Target, a bacterial two-component system response regulator: MEDELTMPSEPRVRPLILLADDDVDIRTLVRLAIEGIDCDIIEASDGEIALEQILVEAPNLVVLDVMMPGLTGWEVCKYVKSKEGYKEIQILMLTAVGETVNQMTAPLYGADAYLDKPFDMDEIVQVIQGLLSKLKS

Starting binder, a nanobody (VHH) of 115 residues: EVQLVESGGGLVQAGESLRLSCAASGSAEPWHYNGWYRQPPGKQREGVAAIMGRATMTYAESVKGRFAISKANAKNTVYLQMNSLRPEDTAVYYCKVENVWRDYWGQGTQVTVSS

Co-folded model of the target and the binder:
Amino acid sequence: MEDELTMPSEPRVRPLILLADDDVDIRTLVRLAIEGIDCDIIEASDGEIALEQILVEAPNLVVLDVMMPGLTGWEVCKYVKSKEGYKEIQILMLTAVGETVNQMTAPLYGADAYLDKPFDMDEIVQVIQGLLSKLKS
Amino acid sequence: EVQLVESGGGLVQAGESLRLSCAASGSAEPWHYNGWYRQPPGKQREGVAAIMGRATMTYAESVKGRFAISKANAKNTVYLQMNSLRPEDTAVYYCKVENVWRDYWGQGTQVTVSS
């Protein structure tokens, strides 16, 4: 238990948001929706790339699609939330139609919020802003 | 079956350096976590250094500035460069690798630092 290493934590001047979705149209839509938020954006098109980016860049917020090639968004979320130093990263799951699975699964994997696709531009902005407000600068 | 083989341990005098190696065999699976741990005599195992993903490194406070972790992905090997060794660094050193599903531990290599 006490043998766990603490990840280095460096404050960011601007929040870093990772958009992880294999659908380029969704990534474009989310990027447009958050255009007014003062943040930096990185992208990933599959679950393996998403996990690598999370482990390397330590973004403040991840917008994470469930169904991606490689690792699923649930697998990525569970792993990230299991690691000390990464579990404060805010994770918004974007889920496809299939609400029963999403409602049962999100609490088990520790996701901070979820939103079904399709979603309104205003809706996702409000959720993201809410999640970003939980960061300590 | 994945097996981890540590090497590079031994007996050295305080102030000297050692380089530990951990080679993984039996799988070419990419590891999302590569770490070194140690168990000093009569104490619990403690974390020493880790690499998350390709390049995110963390160190225990007691080794910062003296130890450096690195990896050679082509050789599936993780290294621990230990400089300015002290008697309190005496321990059995273990490597660990993990992915999202499971972890594996090496058998350990003894490092003894005499004054």

The site on the target combines a helical surface (E48, I49, L51, E52, L55, V56, E75, K78, Y79) with loop residues L71 and K83 and the N-terminal stretch from M1 to about P8. At the start, the binder's CDR1 sits by target E48 and L51, CDR2 spans E52, L55 and the N-terminal stretch, and CDR3 meets L71, E75, Y79 and K83. Both chains are numbered sequentially, without an antibody numbering scheme.

All structures here are models, and the effects on binding are estimates that no experiment has tested. Each variant is built on and compared with the template, the leading design at that point.

M52L changes a CDR2 methionine that rests against target M7, L55 and Y86. The substitution is predicted to stabilize the complex, and the variant becomes the template. L52 lies against target T6 and M7, and binder A50 now reaches target L5, although binder H32 leaves target Y79 and binder T56 loses a hydrogen bond to the L55 backbone. Leucine is less flexible than methionine and may offer the N-terminal stretch a firmer hydrophobic surface.

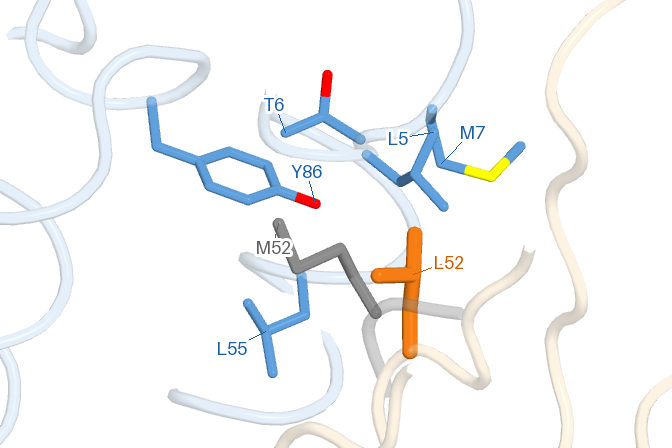
M52L beside target L5, T6, M7, L55 and Y86, with the old side chain gray, the new one orange and target residues blue. Each close-up shows one of several predicted models, with close polar atoms joined by dashes; some don't hold up in repeat predictions, and the text doesn't count them.

The next variant combines L52I, G53R and W101Y. Binder L52 contacts target T6 and M7, G53 only grazes target E52 and L55, and W101 in CDR3 lies along target E75 and K78, hydrogen bonding to E75. Computed against the template, the outcome is strongly negative for binding. The model finds no reliable placement for the binder. Crowding by arginine, altered branching at 52 or the smaller ring at 101 could each be responsible.

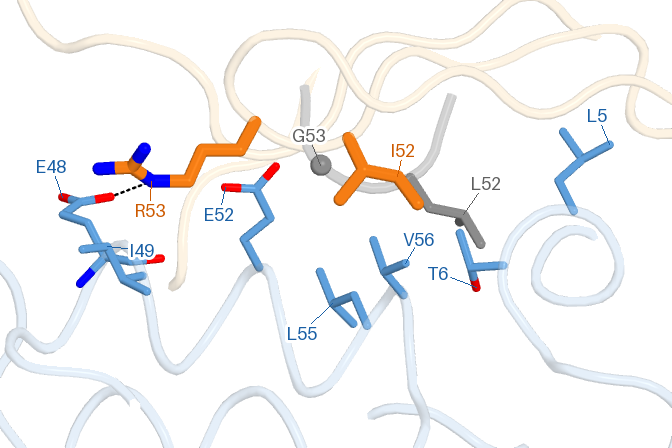
L52I and G53R with target L5, T6, E48, I49, E52, L55 and V56.

G53I alone puts a branched side chain on the glycine that skims target E52 and L55. In this variant, the predicted bond with the target is weaker than in the template. I53 leans on target E48, and the binder shifts: H32 gains target L71, L52 trades target M7 for E52, and R54 reaches target I49. Hydrogen bonds from binder H32 to target E48 and from W101 to target E75 disappear, which probably outweighs the added packing.

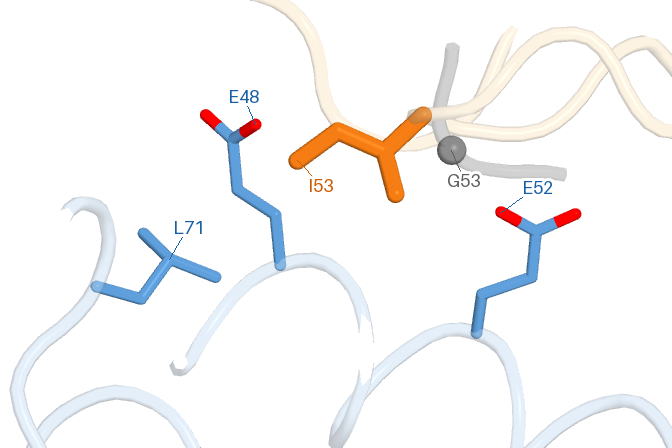
G53I with target E48, E52 and L71, the old binder superposed on the new pose.

P30R and T56K add two positive charges. P30 in CDR1 has no lasting contact with the target, while T56 in CDR2 touches target M7 and V56. The pair leaves the modeled complex about as stable as before and is not carried forward. R30 forms a salt bridge with target E48, and K56 rests on target V56 and hydrogen bonds to its backbone. Binder L52, however, loses target T6 and M7, so gains and losses may cancel.

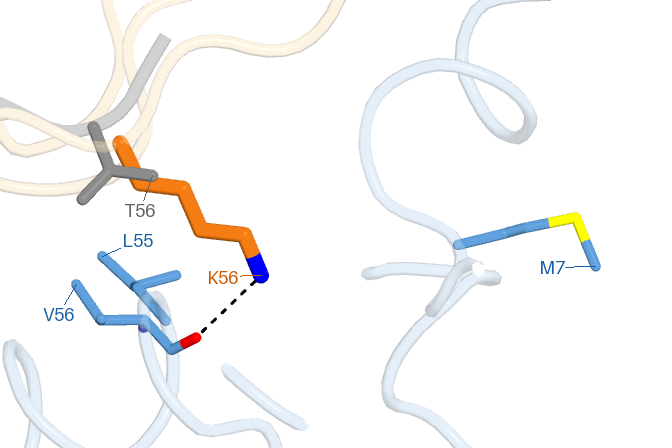
T56K near target M7, L55 and V56.

L52I, T58A and E98R are made together. Binder L52 sits on target T6 and M7, and T58 on target L5. E98 in CDR3 lies against target Y79, hydrogen bonds to it and forms a salt bridge with target K83. The computed result is far poorer binding than the template's, and the binder's position becomes uncertain. Placing a positive charge opposite K83 is a plausible cause, though the CDR2 substitutions may contribute.

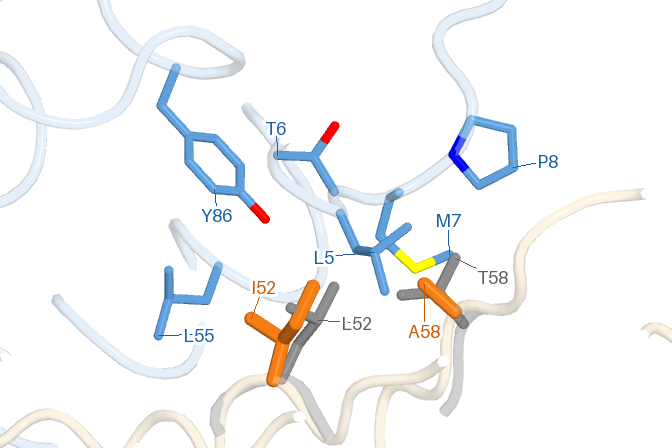
L52I and T58A with target L5, T6, M7, P8, L55 and Y86, the variant superposed on the earlier design's pose.

L52T and R54P both alter CDR2, where L52 meets target T6 and M7, and R54 contacts target E52 and makes a backbone hydrogen bond to it. The bond with the target is expected to be much weaker than in the template. No trustworthy pose emerges. Threonine offers less hydrophobic surface than leucine, and proline restricts the loop and lacks a backbone NH, so either could do the damage.

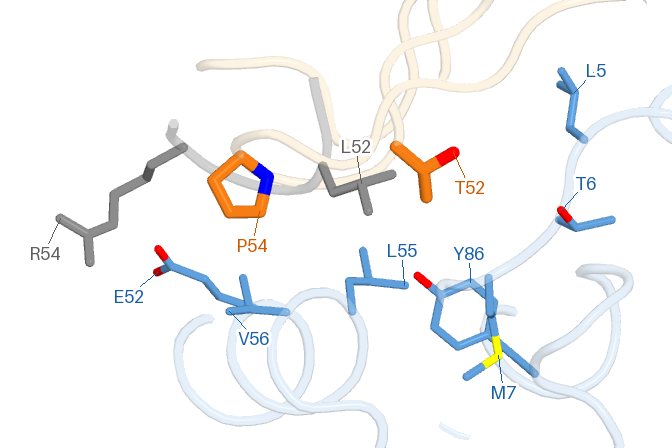
L52T and R54P among target L5, T6, M7, E52, L55, V56 and Y86.

E98V replaces only the glutamate that engages target Y79 and K83. It is predicted to destabilize the complex severely, and the model cannot settle on a binding mode. A valine side chain can make neither the hydrogen bond nor the salt bridge, which suggests that the carboxylate anchors CDR3. That reading also fits the variant containing E98R.

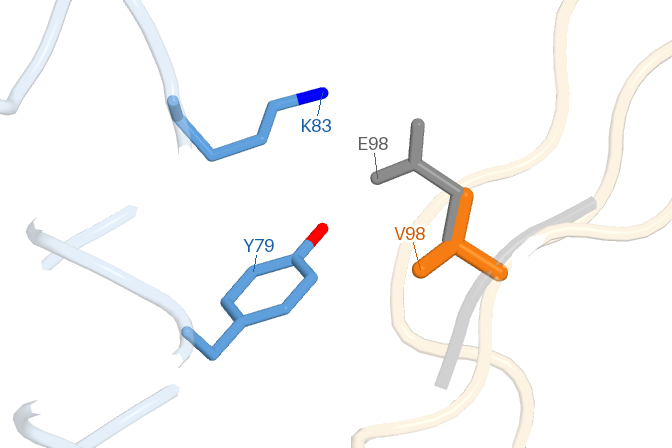
E98V opposite target Y79 and K83, the variant superposed on the earlier design's pose.

A50W enlarges a small CDR2 residue that touches target L5. Relative to the template, the computed effect on binding is sharply negative. The binder no longer docks convincingly. Tryptophan probably takes up room needed by the target's N-terminal stretch or by neighboring binder side chains.

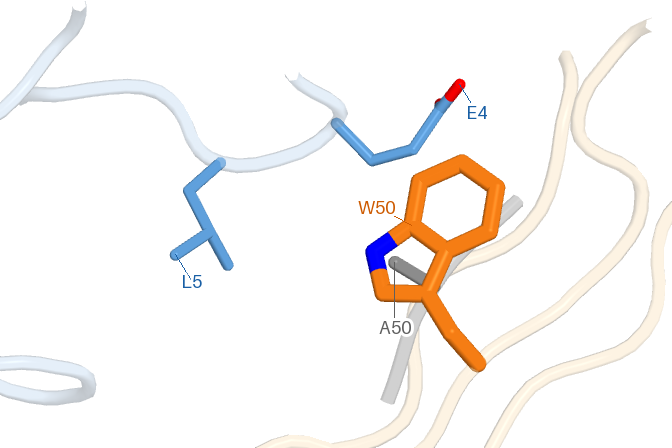
A50W next to target E4 and L5.

R54I comes paired with V100M. Binder R54 holds target E52 through packing and its backbone hydrogen bond, and V100 in CDR3 covers target L71 and Y79. The modeled bond with the target is weaker in this variant than in the template. I54 contacts target E48 instead of E52, while M100 keeps L71 and Y79 and adds E75. As with G53I, the H32 hydrogen bond to target E48 and the W101 hydrogen bond to target E75 vanish. The lost polar contacts may explain the decline, but neither substitution can be singled out.

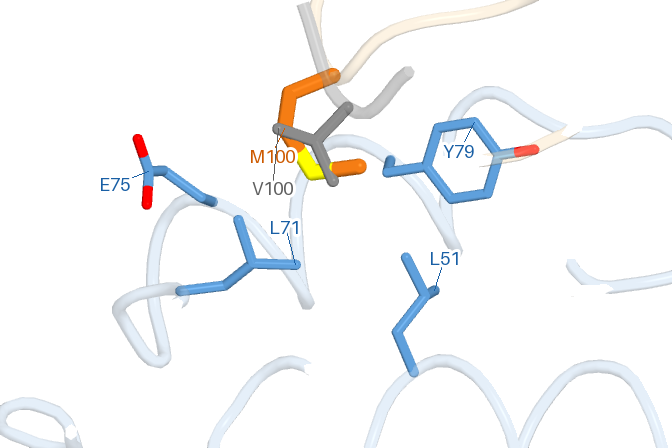
V100M with target L51, L71, E75 and Y79.

R54N puts a short, neutral side chain on the same residue, whose partner is target E52. The prediction is a greatly destabilized complex. No dependable pose is available to show why. Asparagine could in principle keep the backbone hydrogen bond, so the contacts do not explain a drop this large.

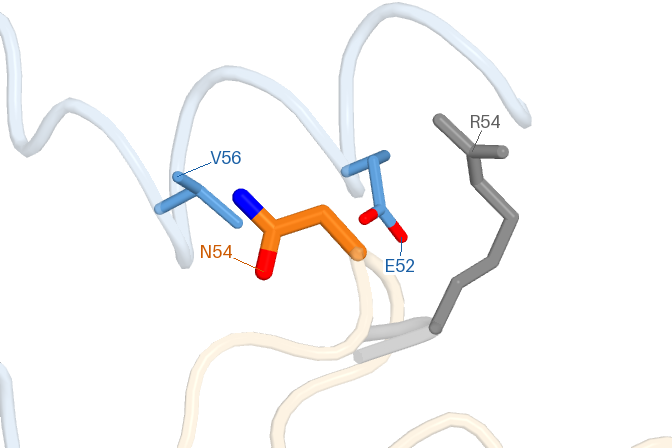
R54N near target E52 and V56, the variant superposed on the earlier design's pose.

P30R, H32I and G53I change CDR1 and CDR2 at once. Binder P30 makes no persistent contact, H32 hydrogen bonds to target E48 and rests on target L51, and G53 brushes target E52 and L55. Computed against the template, the outcome is positive for binding, and this variant is the new template. R30 forms a salt bridge with target E48, I32 nestles against target L51 and Y79, and I53 lies along E48. Binder L52 moves from target M7 to E52, R54 adds target E48 and I49, and V100 leaves target L71 and Y79.

G53I fares poorly alone and P30R brings no gain alongside T56K, so context seems to matter. One reading is that R30 takes over as the polar partner of target E48, freeing position 32 to serve a hydrophobic patch. No variant isolates H32I.

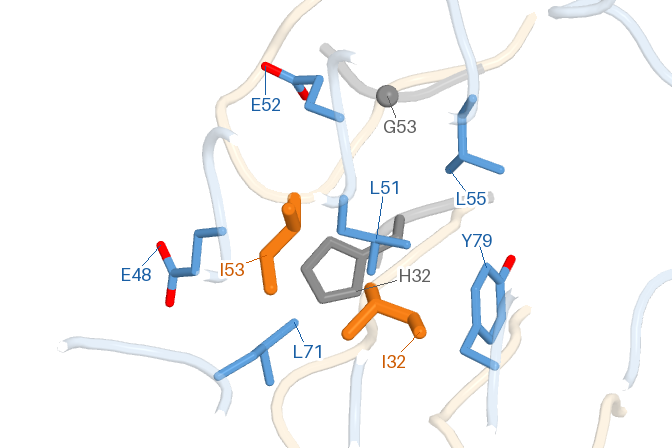
H32I and G53I with target E48, L51, E52, L55, L71 and Y79.

Y33F removes the hydroxyl from a CDR1 tyrosine that has only glancing contact with target L5, T6 and Y79. The bond with the target is predicted to be about as strong as in the template, which keeps Y33. F33 remains at the fringe of T6 and Y79, and binder T56 gains a backbone hydrogen bond to target E52. The hydroxyl appears to contribute little.

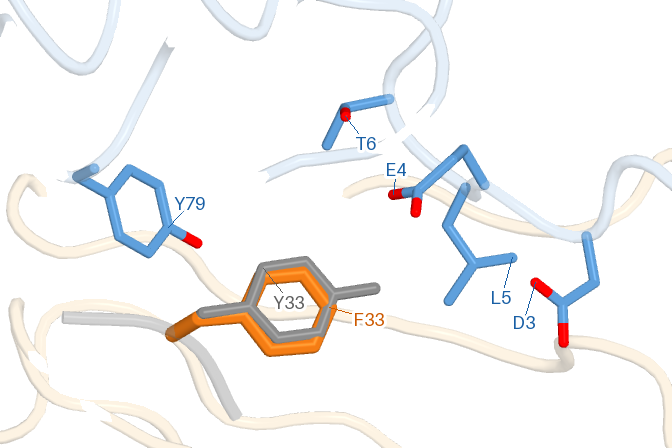
Y33F with target D3, E4, L5, T6 and Y79.

Y33W, L52V and R54A enlarge one side chain and shorten two. Binder Y33 is at the edge of target L5, T6 and Y79, L52 touches target T6, E52 and L55, and R54 spreads over target E48, I49 and E52, with its backbone bonded to E52. Together they are predicted to destabilize the complex heavily. W33 finds no steady partner, V52 keeps only L55, and A54 hardly reaches E52, while binder E98 loses its packing against target Y79. A thinner CDR2 contact surface is a likely factor, though the bulky tryptophan may also play a part.

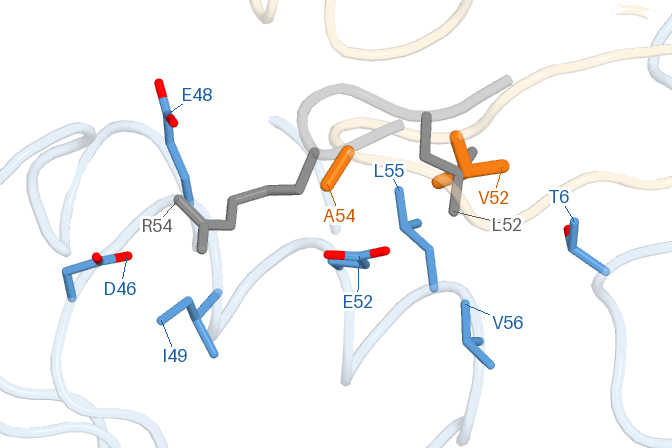
L52V and R54A with target T6, D46, E48, I49, E52, L55 and V56.

R54G and N99T remove the arginine side chain from target E48, I49 and E52 and alter a CDR3 residue that only skirts target Y79. The computed outcome is essentially flat for binding, so the template stands. G54 retains the backbone hydrogen bond to target E52, binder I53 and T56 gain contacts with E52, and T99 stays peripheral. In this template, the backbone at 54 may matter more than the side chain. R54N was made on an earlier template, so the two results are not directly comparable.

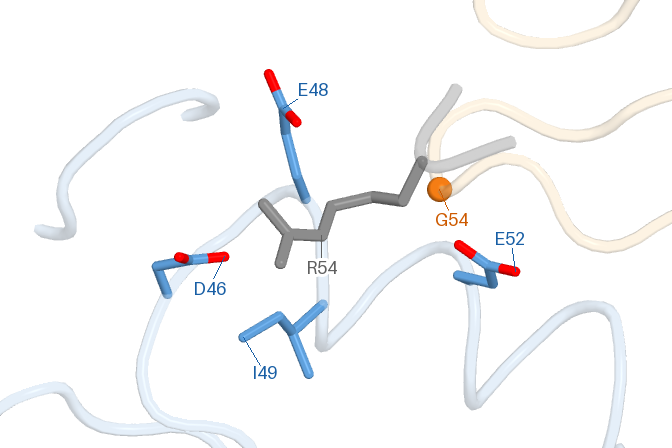
R54G beside target D46, E48, I49 and E52.

T58V and E98D are both conservative. Binder T58 rests on target L5, and E98 contacts target Y79 and K83. The variant's predicted bond with the target is stronger than the template's, and it takes over as template. V58 covers both L5 and T6, while binder A50 and L52 give up their contacts with those residues. D98 preserves the packing and hydrogen bond with Y79 and the salt bridge with K83, and binder D103 now pairs with K83 too. Valine may suit the nonpolar L5, and the shorter acid may let D103 approach, but their contributions cannot be separated.

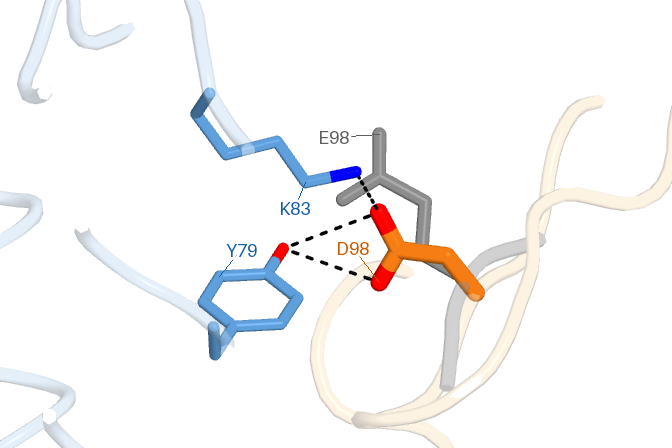
E98D facing target Y79 and K83.

A28L, Y33I and V100L all introduce larger or different aliphatic side chains. A28 in CDR1 has no regular target contact, Y33 lightly touches target L5 and Y79, and V100 lies against target E75 and K78. The set destabilizes the modeled complex and is not kept. L28 still finds no partner, I33 contacts target E2 and L55, and L100 swaps target K78 for Y79. Binder D103 loses its salt bridge with target K83, and D98 comes close to the likewise negative target E2. These poorer charge pairings may outweigh the new packing.

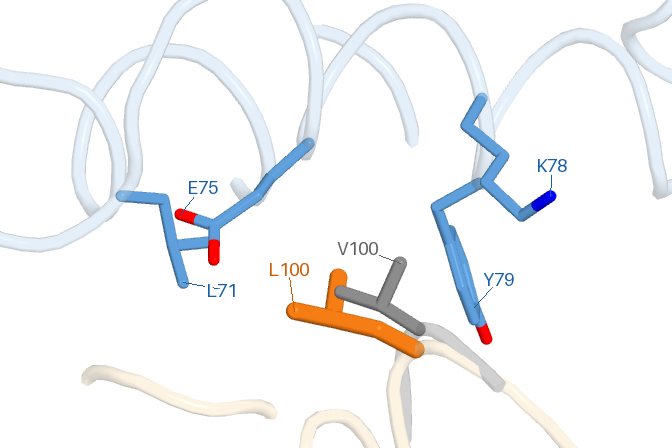
V100L with target L71, E75, K78 and Y79.

The best design overall carries P30R, H32I, M52L, G53I, T58V and E98D. It is predicted to bind far better than the starting nanobody, with moderate confidence in the modeled interface.

Final sequence: EVQLVESGGGLVQAGESLRLSCAASGSAERWIYNGWYRQPPGKQREGVAAILIRATMVYAESVKGRFAISKANAKNTVYLQMNSLRPEDTAVYYCKVDNVWRDYWGQGTQVTVSS

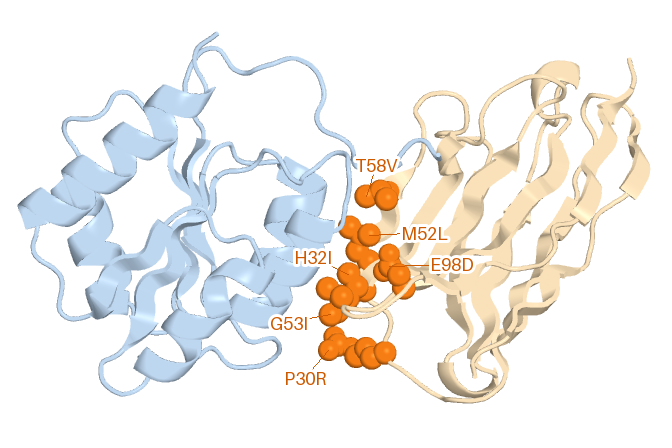
The whole final complex, with the target pale blue, the binder pale orange and side chains that differ from the start as orange spheres.

For this target, the predictions favor an acid at binder position 98 to engage target Y79 and K83, with D103 as a further partner for K83. They favor R30, I32 and I53 as a set, pairing a positive charge with target E48 and placing hydrophobic surface on target L51 and Y79. In CDR2, they favor leucine at 52 against target E52 and L55, a backbone hydrogen bond from 54 to target E52, and valine at 58 over target L5 and T6, though V58 is tested only with D98. Binder V100 and W101 complete the interface around target E75 and K78, and framework residues Y37, G47 and W105 meet the target's acidic N-terminus.

The models argue against removing the acid at 98, placing tryptophan at 50 or adding I53 without the CDR1 substitutions. Position 54 calls for caution, since asparagine there does badly and glycine is tolerated in the one context tried. Every variant with isoleucine, valine or threonine at 52 is predicted to bind much more weakly, although each also carries other substitutions.